# Reworking a minibinder for a SelT/SelW/SelH family protein, swap by swap

The target is a SelT/SelW/SelH family protein from Hyphomicrobiales, or possibly one domain of it: MDITVTQKADEAAWLLTDLLGRPMGDITEEPAGEFRIVSAGQAVETMKDMKHGPFPSLDAALAEIERFTRSACRRVSPKPASAEKAG

The starting design is a 90-residue minibinder: SDSRRLEEIIRMIKSNDINIVLKGMKQALDMAEELYREHGIEVVSKEVLEALRRTVEKYERGGEKSVSPHDKDVFKGLAERVKAKVRAIE

Modelled complex:
């Protein structure tokens, strides 16, 4: 499935959302240069045997998720209000 | 158009790639929900519904050993929505 990766506003943190729109967890950068995956919801169980960090980059963390879940991670820009198209 | 979108959705549901199948199933169910909410139409199409039903039976019968744990959980949610749609039109 496609996993949606949305950067949280004003944070070095990225929300992971599954195909159903349910949160799978977050990726955080702390300290700088060290990325960690914190699973949430159903992904606490479905990703419990996956490596969670530290990773040297966001892309490395996403690659581990893609490897383990056999999914594609898609980065999207966060919307400030709704998913409505601008005219 | 809706006709081209329906054809693409059916192609996705019949794919050999589970990632495409799951995406196709979700798109079909979301379209059916939109049609019901906006227009009171309870069925999207017989062909789409049959493709959904066959795919649910295929994966439930064949097991889920080659599918990731999270894909299995997503599929379970989509399969429940398919079964609810089948019941709603019968």
């Amino acid at each position: 499935m496609d996993i949606t990766v949305t950067q949280k506003a004003d944070e070095a943190a990225w929300l992971l959302t599954d195909l159903l729109g349910r949160p799978m967890g977050d990726i955080t950068e702390e300290p700088a240069g060290e990325f960690r995956i914190v699973s949430a919801g159903q992904a606490v169980e479905t990703m419990k045997d996956m490596k969670h960090g530290p990773f040297p980059s966001l892309d490395a963390a996403l690659a581990e998720i893609e490897r383990f879940t056999r999914s594609a991670c898609r980065r999207v820009s966060p919307k400030p209000a709704s998913a409505e198209k601008a005219g | 158009s809706d006709s081209r979108r329906l054809e693409e959705i059916i192609r996705m549901i019949k794919s050999n790639d589970i990632n495409i199948v799951l995406k196709g199933m979700k798109q079909a169910l979301d379209m059916a929900e939109e049609l019901y909410r906006e227009h009171g139409i309870e069925v999207v199409s017989k062909e789409v519904l049959e493709a959904l039903r066959r795919t649910v039976e295929k994966y439930e019968r064949g097991g889920e050993k080659s599918v990731s744990p999270h894909d299995k959980d997503v599929f379970k949610g989509l399969a429940e929505r398919v079964k609810a749609k089948v019941r709603a039109i019968e």

The target's site offers nonpolar side chains at Met1, Ile3, Leu19, Leu20 and Met24. Around them lie charged Asp2, Asp18, Arg22 and Arg70, and polar Gln42, Thr46, Thr69 and Ser71. The starting binder meets this surface with helix 2, helix 4 and the loop leading into helix 4.

All structures and outcomes here are computed, and confirming them would take experiments. Each trial is compared with the parent, the top design so far.

## Trial 1: H70F

His70, on binder helix 4, hydrogen-bonds to the target's Asp18 and Thr46 and also touches Met1, Met24, Gln42 and Ala43. What is the predicted binding outcome of H70F?

A reduction, so histidine stays. The variant has no reliable placement on the target. Phenylalanine cannot make histidine's hydrogen bonds, which may be part of the cost here.

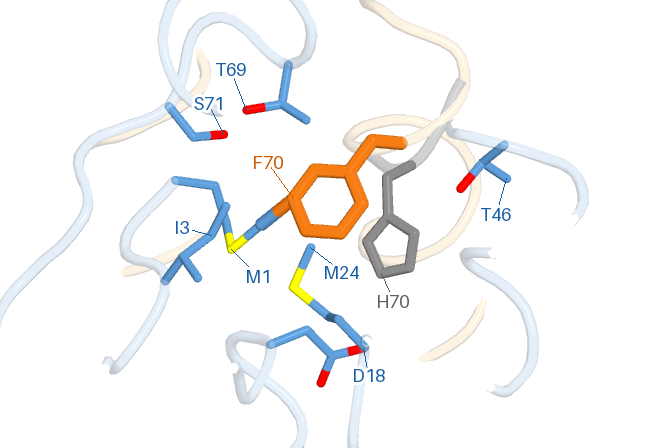
H70F among target Met1, Asp18, Met24 and Thr46, with the old side chain gray, the new one orange and target residues blue. Only one of the repeated predictions is pictured each time, with dashes for its possible hydrogen bonds; the discussion ignores those that don't recur across predictions.

## Trial 2: E64Y

Glu64 sits in a binder loop and makes no lasting contact with the target. Is E64Y predicted to harm or help the complex?

It helps, and the variant becomes the parent. Tyr64 makes no lasting contact either, and binder Ser66 loses its backbone hydrogen bond to target Arg70, so the contacts do not explain the gain.

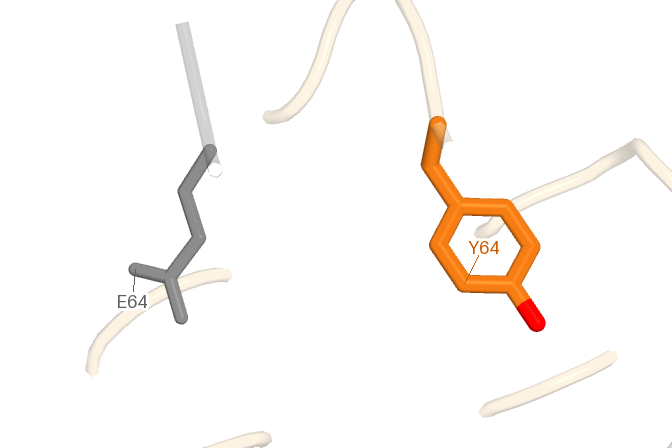
E64Y, with the old binder laid onto the new pose and no target residue near enough to draw.

## Trial 3: V74A

Val74, on binder helix 4, rests against the target's Met1, Leu19 and Leu20. Is V74A expected to keep, gain or lose binding?

It is expected to lose a great deal, and is dropped. No dependable bound structure emerges. Alanine is probably too short to cover this hydrophobic patch.

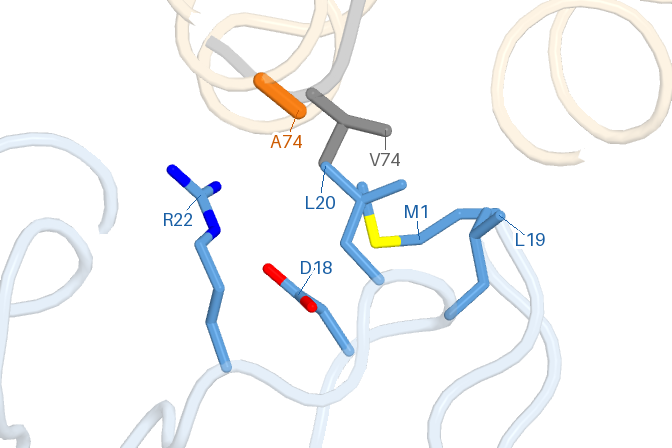
V74A beside target Met1, Leu19 and Leu20.

## Trial 4: K26I, P69A and L78F

Binder Lys26, on helix 2, touches target Leu19. On helix 4, Pro69 meets target Thr46 and Leu78 meets target Leu20. Is complex formation favored or disfavored by K26I, P69A and L78F together?

Strongly disfavored in the prediction, so the parent stands. The variant's position is uncertain, and no single swap can be blamed.

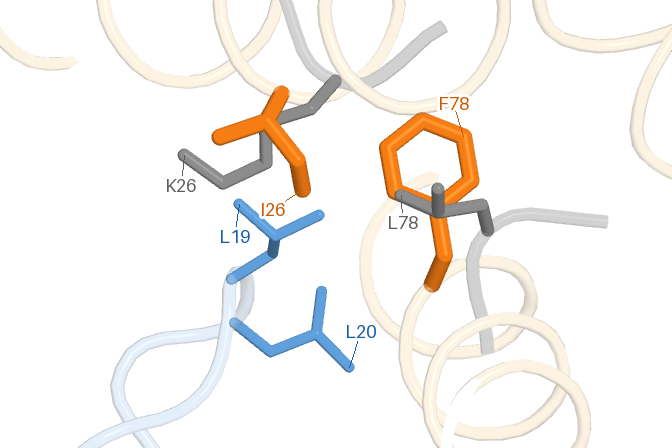
K26I and L78F near target Leu19 and Leu20.

## Trial 5: D71H

Asp71, on binder helix 4, only grazes the target's Met1 and Thr69. Does predicted binding rise after D71H?

Yes, and the swap is carried forward. His71 lies against target Arg70 and hydrogen-bonds to its backbone. Binder Leu22 and Lys23 now reach target Met1, and binder Ser68 reaches Arg70. These additions seem to outweigh binder His70 letting go of target Asp18, Gln42 and Ala43.

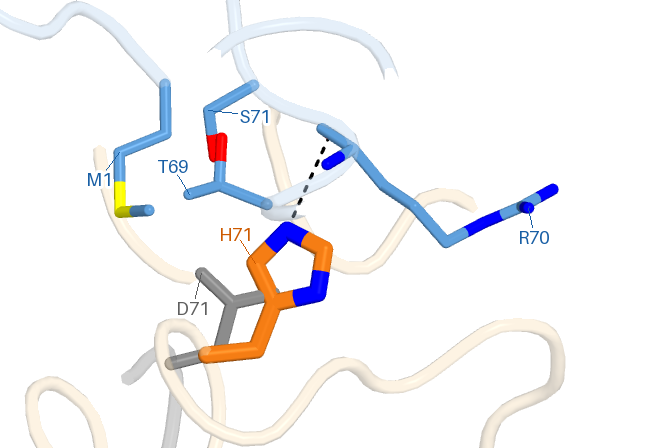
D71H with target Met1, Thr69, Arg70 and Ser71.

## Trial 6: H70F

In this parent, binder His70 sits against the target's Met1, Met24 and Thr69. What does H70F do to predicted binding now?

It causes a large reduction and is set aside. Phe70 keeps those neighbors and adds target Ile3, Asp18 and Ser71, but target Arg70 loses a hydrogen bond from binder Ser66 and contact with Ser68. The larger ring may fit at the expense of the adjacent loop.

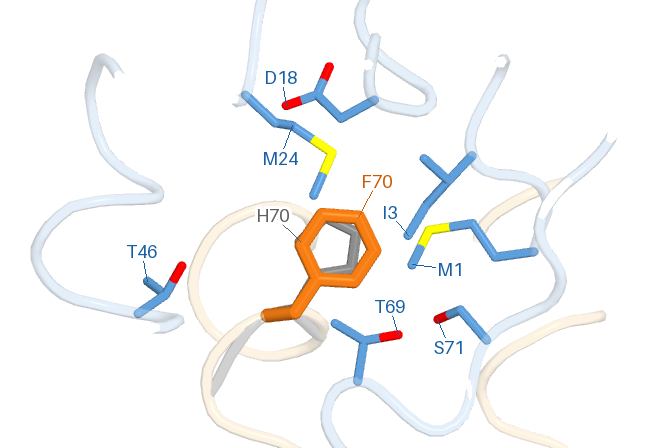
H70F among target Met1, Ile3, Asp18, Met24 and Thr69.

## Trial 7: K23E, S68Q and H70Y

Binder Lys23, on helix 2, touches target Met1. The binder's loop residue Ser68 hydrogen-bonds to the backbone of target Thr69 and touches Arg70, while binder His70 meets target Met1, Met24 and Thr69. Are K23E, S68Q and H70Y harmful or helpful together?

Very harmful, by the prediction, and none is kept. With no trustworthy pose, the charge reversal cannot be separated from the added bulk.

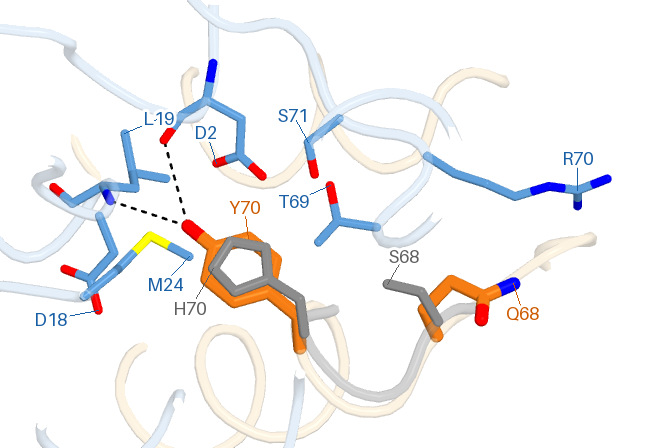
H70Y and S68Q near target Asp18, Met24, Thr69 and Arg70.

## Trial 8: K23R, V74L and L78I

Binder Lys23 touches target Met1, Val74 covers target Met1, Leu19 and Leu20, and Leu78 also meets Leu20. Should K23R, V74L and L78I keep, gain or lose binding?

They are predicted to keep it about level, and the parent is unchanged. Arg23 only brushes the target, Leu74 contacts target Asp18, Leu19 and Leu20, and Ile78 holds on to Leu20. Binder His70 and Arg81 pick up target Ile3 and Leu20, respectively, while binder Asn19 and Leu22 leave Met1. Each swap preserves its chemical class, and the gains and losses plausibly cancel.

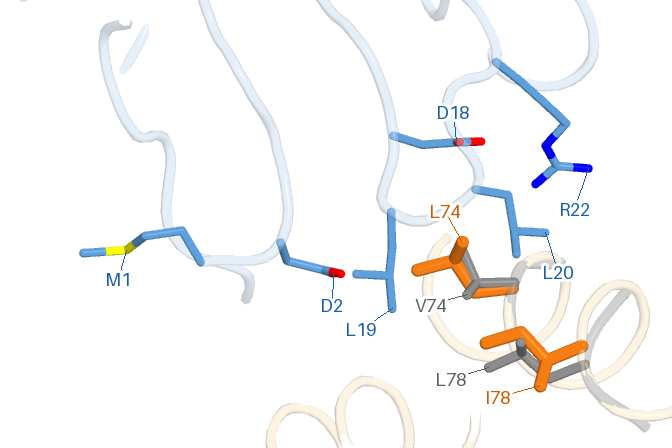
V74L and L78I beside target Asp18, Leu19 and Leu20.

## Trial 9: H70R

Binder His70 still lies against target Met1, Met24 and Thr69. Does H70R favor or disfavor the modelled complex?

It disfavors it heavily and is discarded. No convincing bound arrangement appears. A long, positive side chain probably suits these methionines poorly.

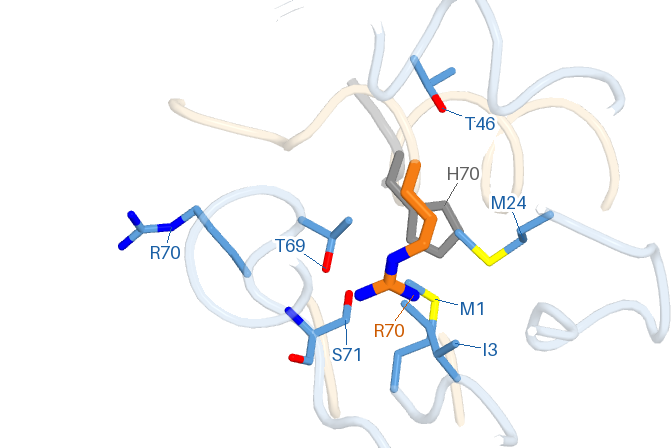
H70R laid onto the earlier design's pose, near target Met1, Met24, Thr69 and Arg70.

## Trial 10: N19S

Asn19, on binder helix 2, touches target Met1 and hydrogen-bonds to the backbones of Met1 and Arg70. Does computed binding rise after N19S?

No, it falls, so asparagine remains. Ser19 keeps the Arg70 bond and finds one to target Asp2, but gives up Met1. Binder Val74 also leaves Met1, and Ser66 loses its hydrogen bond to target Arg70. Poorer coverage of Met1 may contribute.

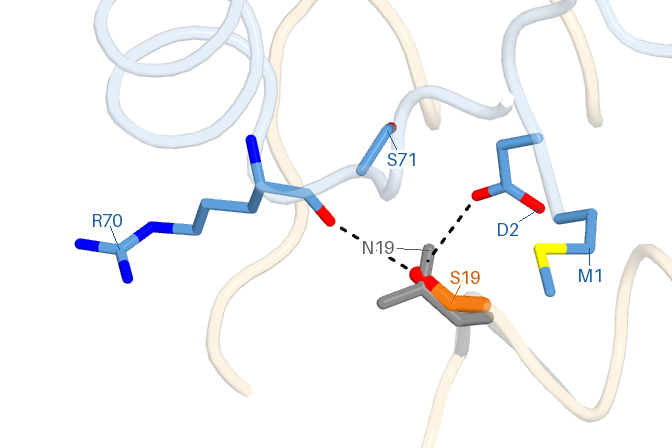
N19S with target Met1, Asp2, Arg70 and Ser71.

## Trial 11: P69V

Pro69 begins binder helix 4 and leans on target Thr46. What is the predicted outcome of P69V?

A large reduction in computed binding, so proline stays. Val69 still touches Thr46, and the contacts offer no explanation. Proline often suits a helix's first turn, so its rigid backbone may be what matters.

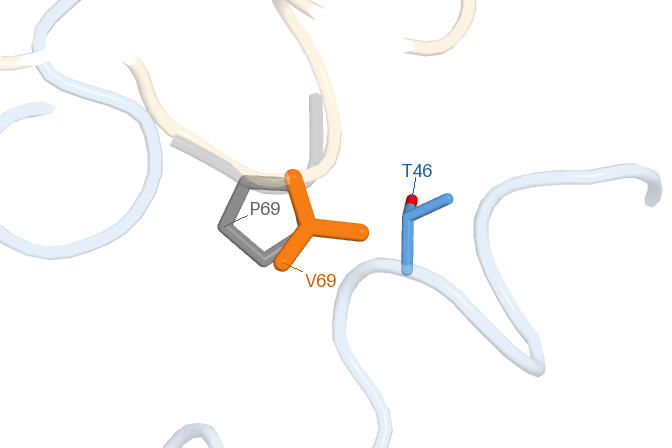
P69V next to target Thr46.

## Trial 12: K26R

Binder Lys26 now lies across the target's Leu19 and Leu20. Is K26R harmful or helpful to the complex?

It is predicted to be very harmful, and is rejected. Arg26 touches only Leu19, and binder Ser66 no longer rests on target Arg70. The charge is unchanged, so arginine's broad tip may simply fit the leucines less well.

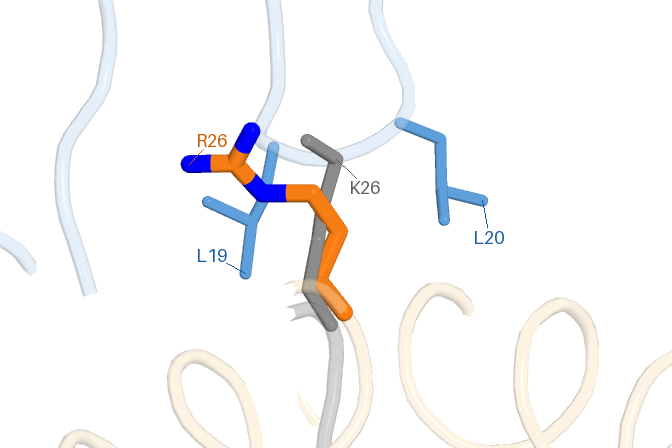
K26R beside target Leu19 and Leu20.

## Trial 13: L22Q, H71T and L78K

Binder Leu22, on helix 2, touches target Met1. His71 contacts target Arg70 and bonds to its backbone, and Leu78 meets target Leu20. Is a variant with L22Q, H71T and L78K expected to keep, gain or lose binding?

A severe loss is expected, and the parent holds. The variant cannot be placed with confidence. Making hydrophobic contacts polar could hurt, as could removing the histidine, but this trial cannot say which.

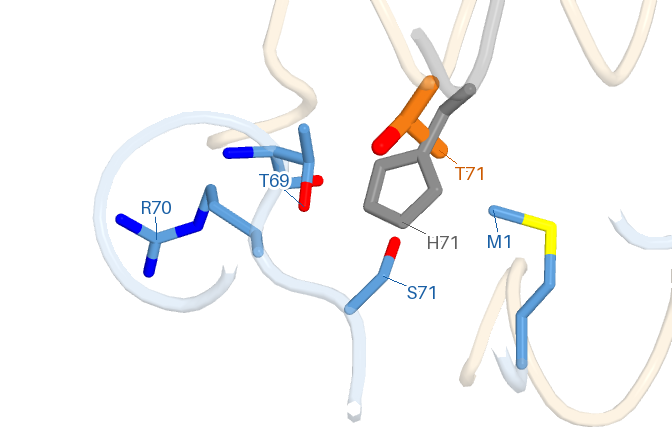
H71T laid onto the earlier design's pose, with target Met1, Thr69, Arg70 and Ser71.

## Trial 14: G77A

Gly77, within binder helix 4, hardly reaches target Leu20. Is complex formation favored or disfavored by G77A?

Favored, according to the prediction, giving a new parent. Ala77 only skims target Leu20 and Arg22. Binder Ser66 loses its hydrogen bond to target Arg70, and Val74 leaves target Leu19. Contacts do not account for the gain, but alanine may steady the helix better than flexible glycine.

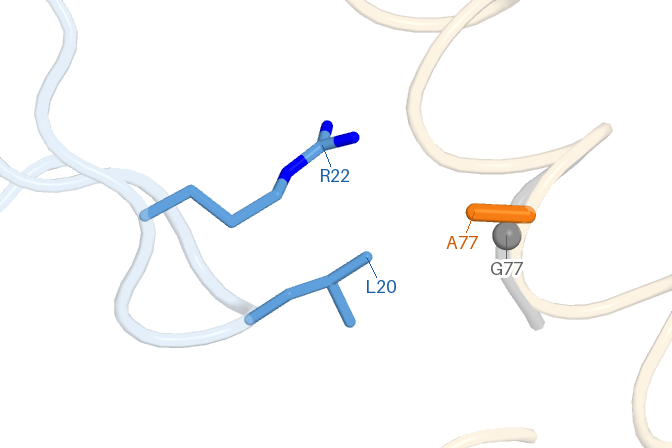
G77A near target Leu20 and Arg22.

## Trial 15: N19L, D73V and V74L

Binder Asn19 bonds to the backbone of target Arg70, and Val74 touches target Leu20. Asp73, on binder helix 4, forms a salt bridge with target Arg22, contacts Gln42 and Thr46, and sits near the like-charged Asp18. Does predicted binding rise after N19L, D73V and V74L?

No, it falls sharply, and the swaps are dropped. Leu19 meets target Met1, Val73 meets Gln42, and Leu74 meets Asp18 and Leu20. Binder His70 regains hydrogen bonds to target Asp18 and Thr46, but the salt bridge and Asn19's bond are gone. Those losses are plausible causes, though neither is tested alone.

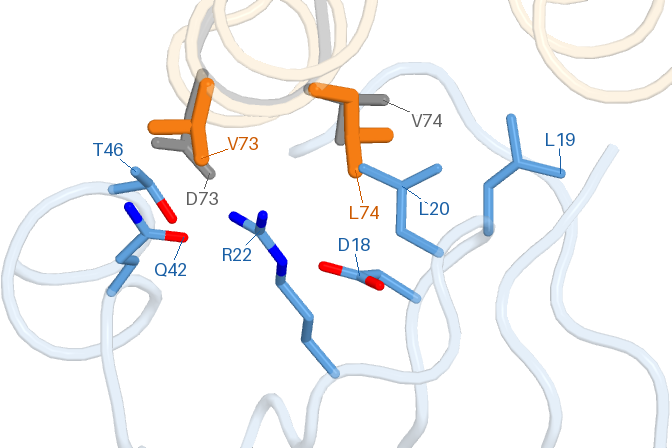
V74L and D73V among target Asp18, Leu20, Arg22 and Gln42.

## Trial 16: H70F

With Ala77 in place, binder His70 touches target Met24 and Thr69. What is the binding outcome of H70F on this parent?

A predicted reduction, so the parent is retained. Phe70 adds contacts with target Met1, Ile3, Asp18 and Ser71, which does not by itself explain a decline. Covering polar groups without offering a hydrogen bond may carry a cost.

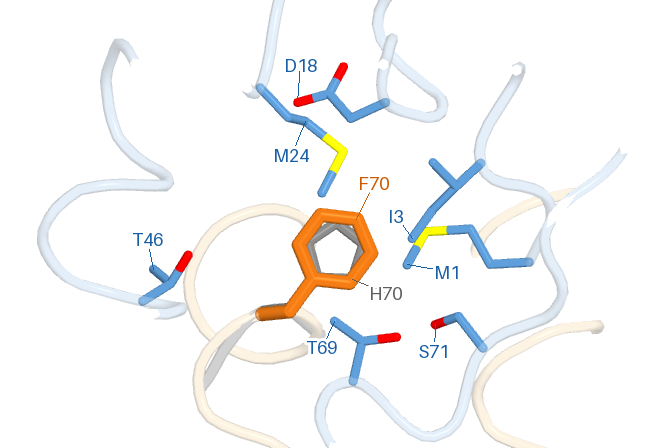
H70F with target Ile3, Asp18, Met24, Thr69 and Ser71.

## Trial 17: A51K, S66D and H70F

Ala51, on binder helix 3, has no stable target contact. The loop's Ser66 just brushes target Arg70, and His70 touches target Met24 and Thr69. Are A51K, S66D and H70F together harmful or helpful?

Helpful in the prediction, and all are kept. Lys51 forms a salt bridge with target Asp2 and touches Leu19. Asp66 makes a salt bridge and a backbone hydrogen bond with target Arg70, and Phe70 nestles against target Ile3, Asp18, Met24 and Thr69.

The binder also seems to turn helix 3 toward the site. Its Val48 and Leu52 reach target Leu19, with Leu52 also on Met1, while its Asn19, Lys23 and Lys26 lose contacts. The new charge pairs may support this shift, but no swap can take the credit alone.

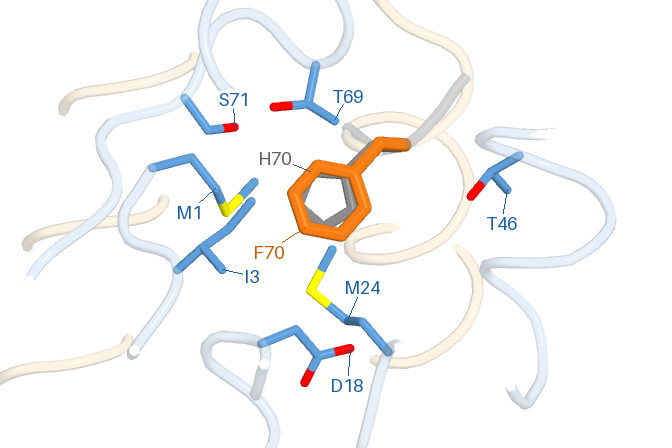
H70F amid target Ile3, Asp18, Met24 and Thr69.

## The resulting design

The best design comes from trial 17 and carries A51K, E64Y, S66D, H70F, D71H and G77A. It has a confidently modelled interface and is predicted to be far better than the start.

Its sequence is: SDSRRLEEIIRMIKSNDINIVLKGMKQALDMAEELYREHGIEVVSKEVLEKLRRTVEKYERGGYKDVSPFHKDVFKALAERVKAKVRAIE

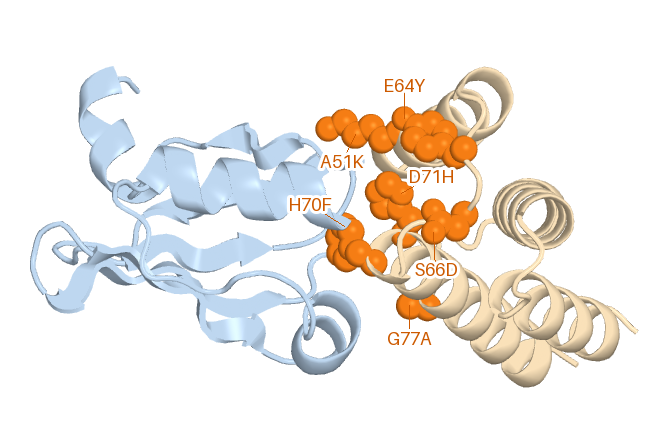
The whole final complex, with the target pale blue, the binder pale orange and side chains that differ from the start as orange spheres.

## What this target wants from a binder

The predictions favor hydrophobic cover for the target's Met1, Leu19 and Leu20, supplied by binder Val48, Leu52, Val74 and Phe75. Binder Thr55 and Arg81 add hydrogen bonds to the backbones of Met1 and Leu20. Position 74 appears to need more bulk than alanine.

Around that patch, the favored design pairs opposite charges: binder Lys51 with target Asp2, Asp66 with target Arg70, and Asp73 with target Arg22. Binder Ser68 and His71 hydrogen-bond to the target backbone around Thr69 and Arg70, while binder Tyr59 and Tyr64 lie against Arg70. In helix 4, the predictions prefer proline at 69 and alanine at 77, perhaps for backbone stability.

They argue against arginine at binder position 70 and, while helix 2 faces the target, against arginine at 26 or serine at 19. Phenylalanine at 70 depends on context: it fares worse whenever it is tried alone, and appears in an improved design only alongside Lys51 and Asp66.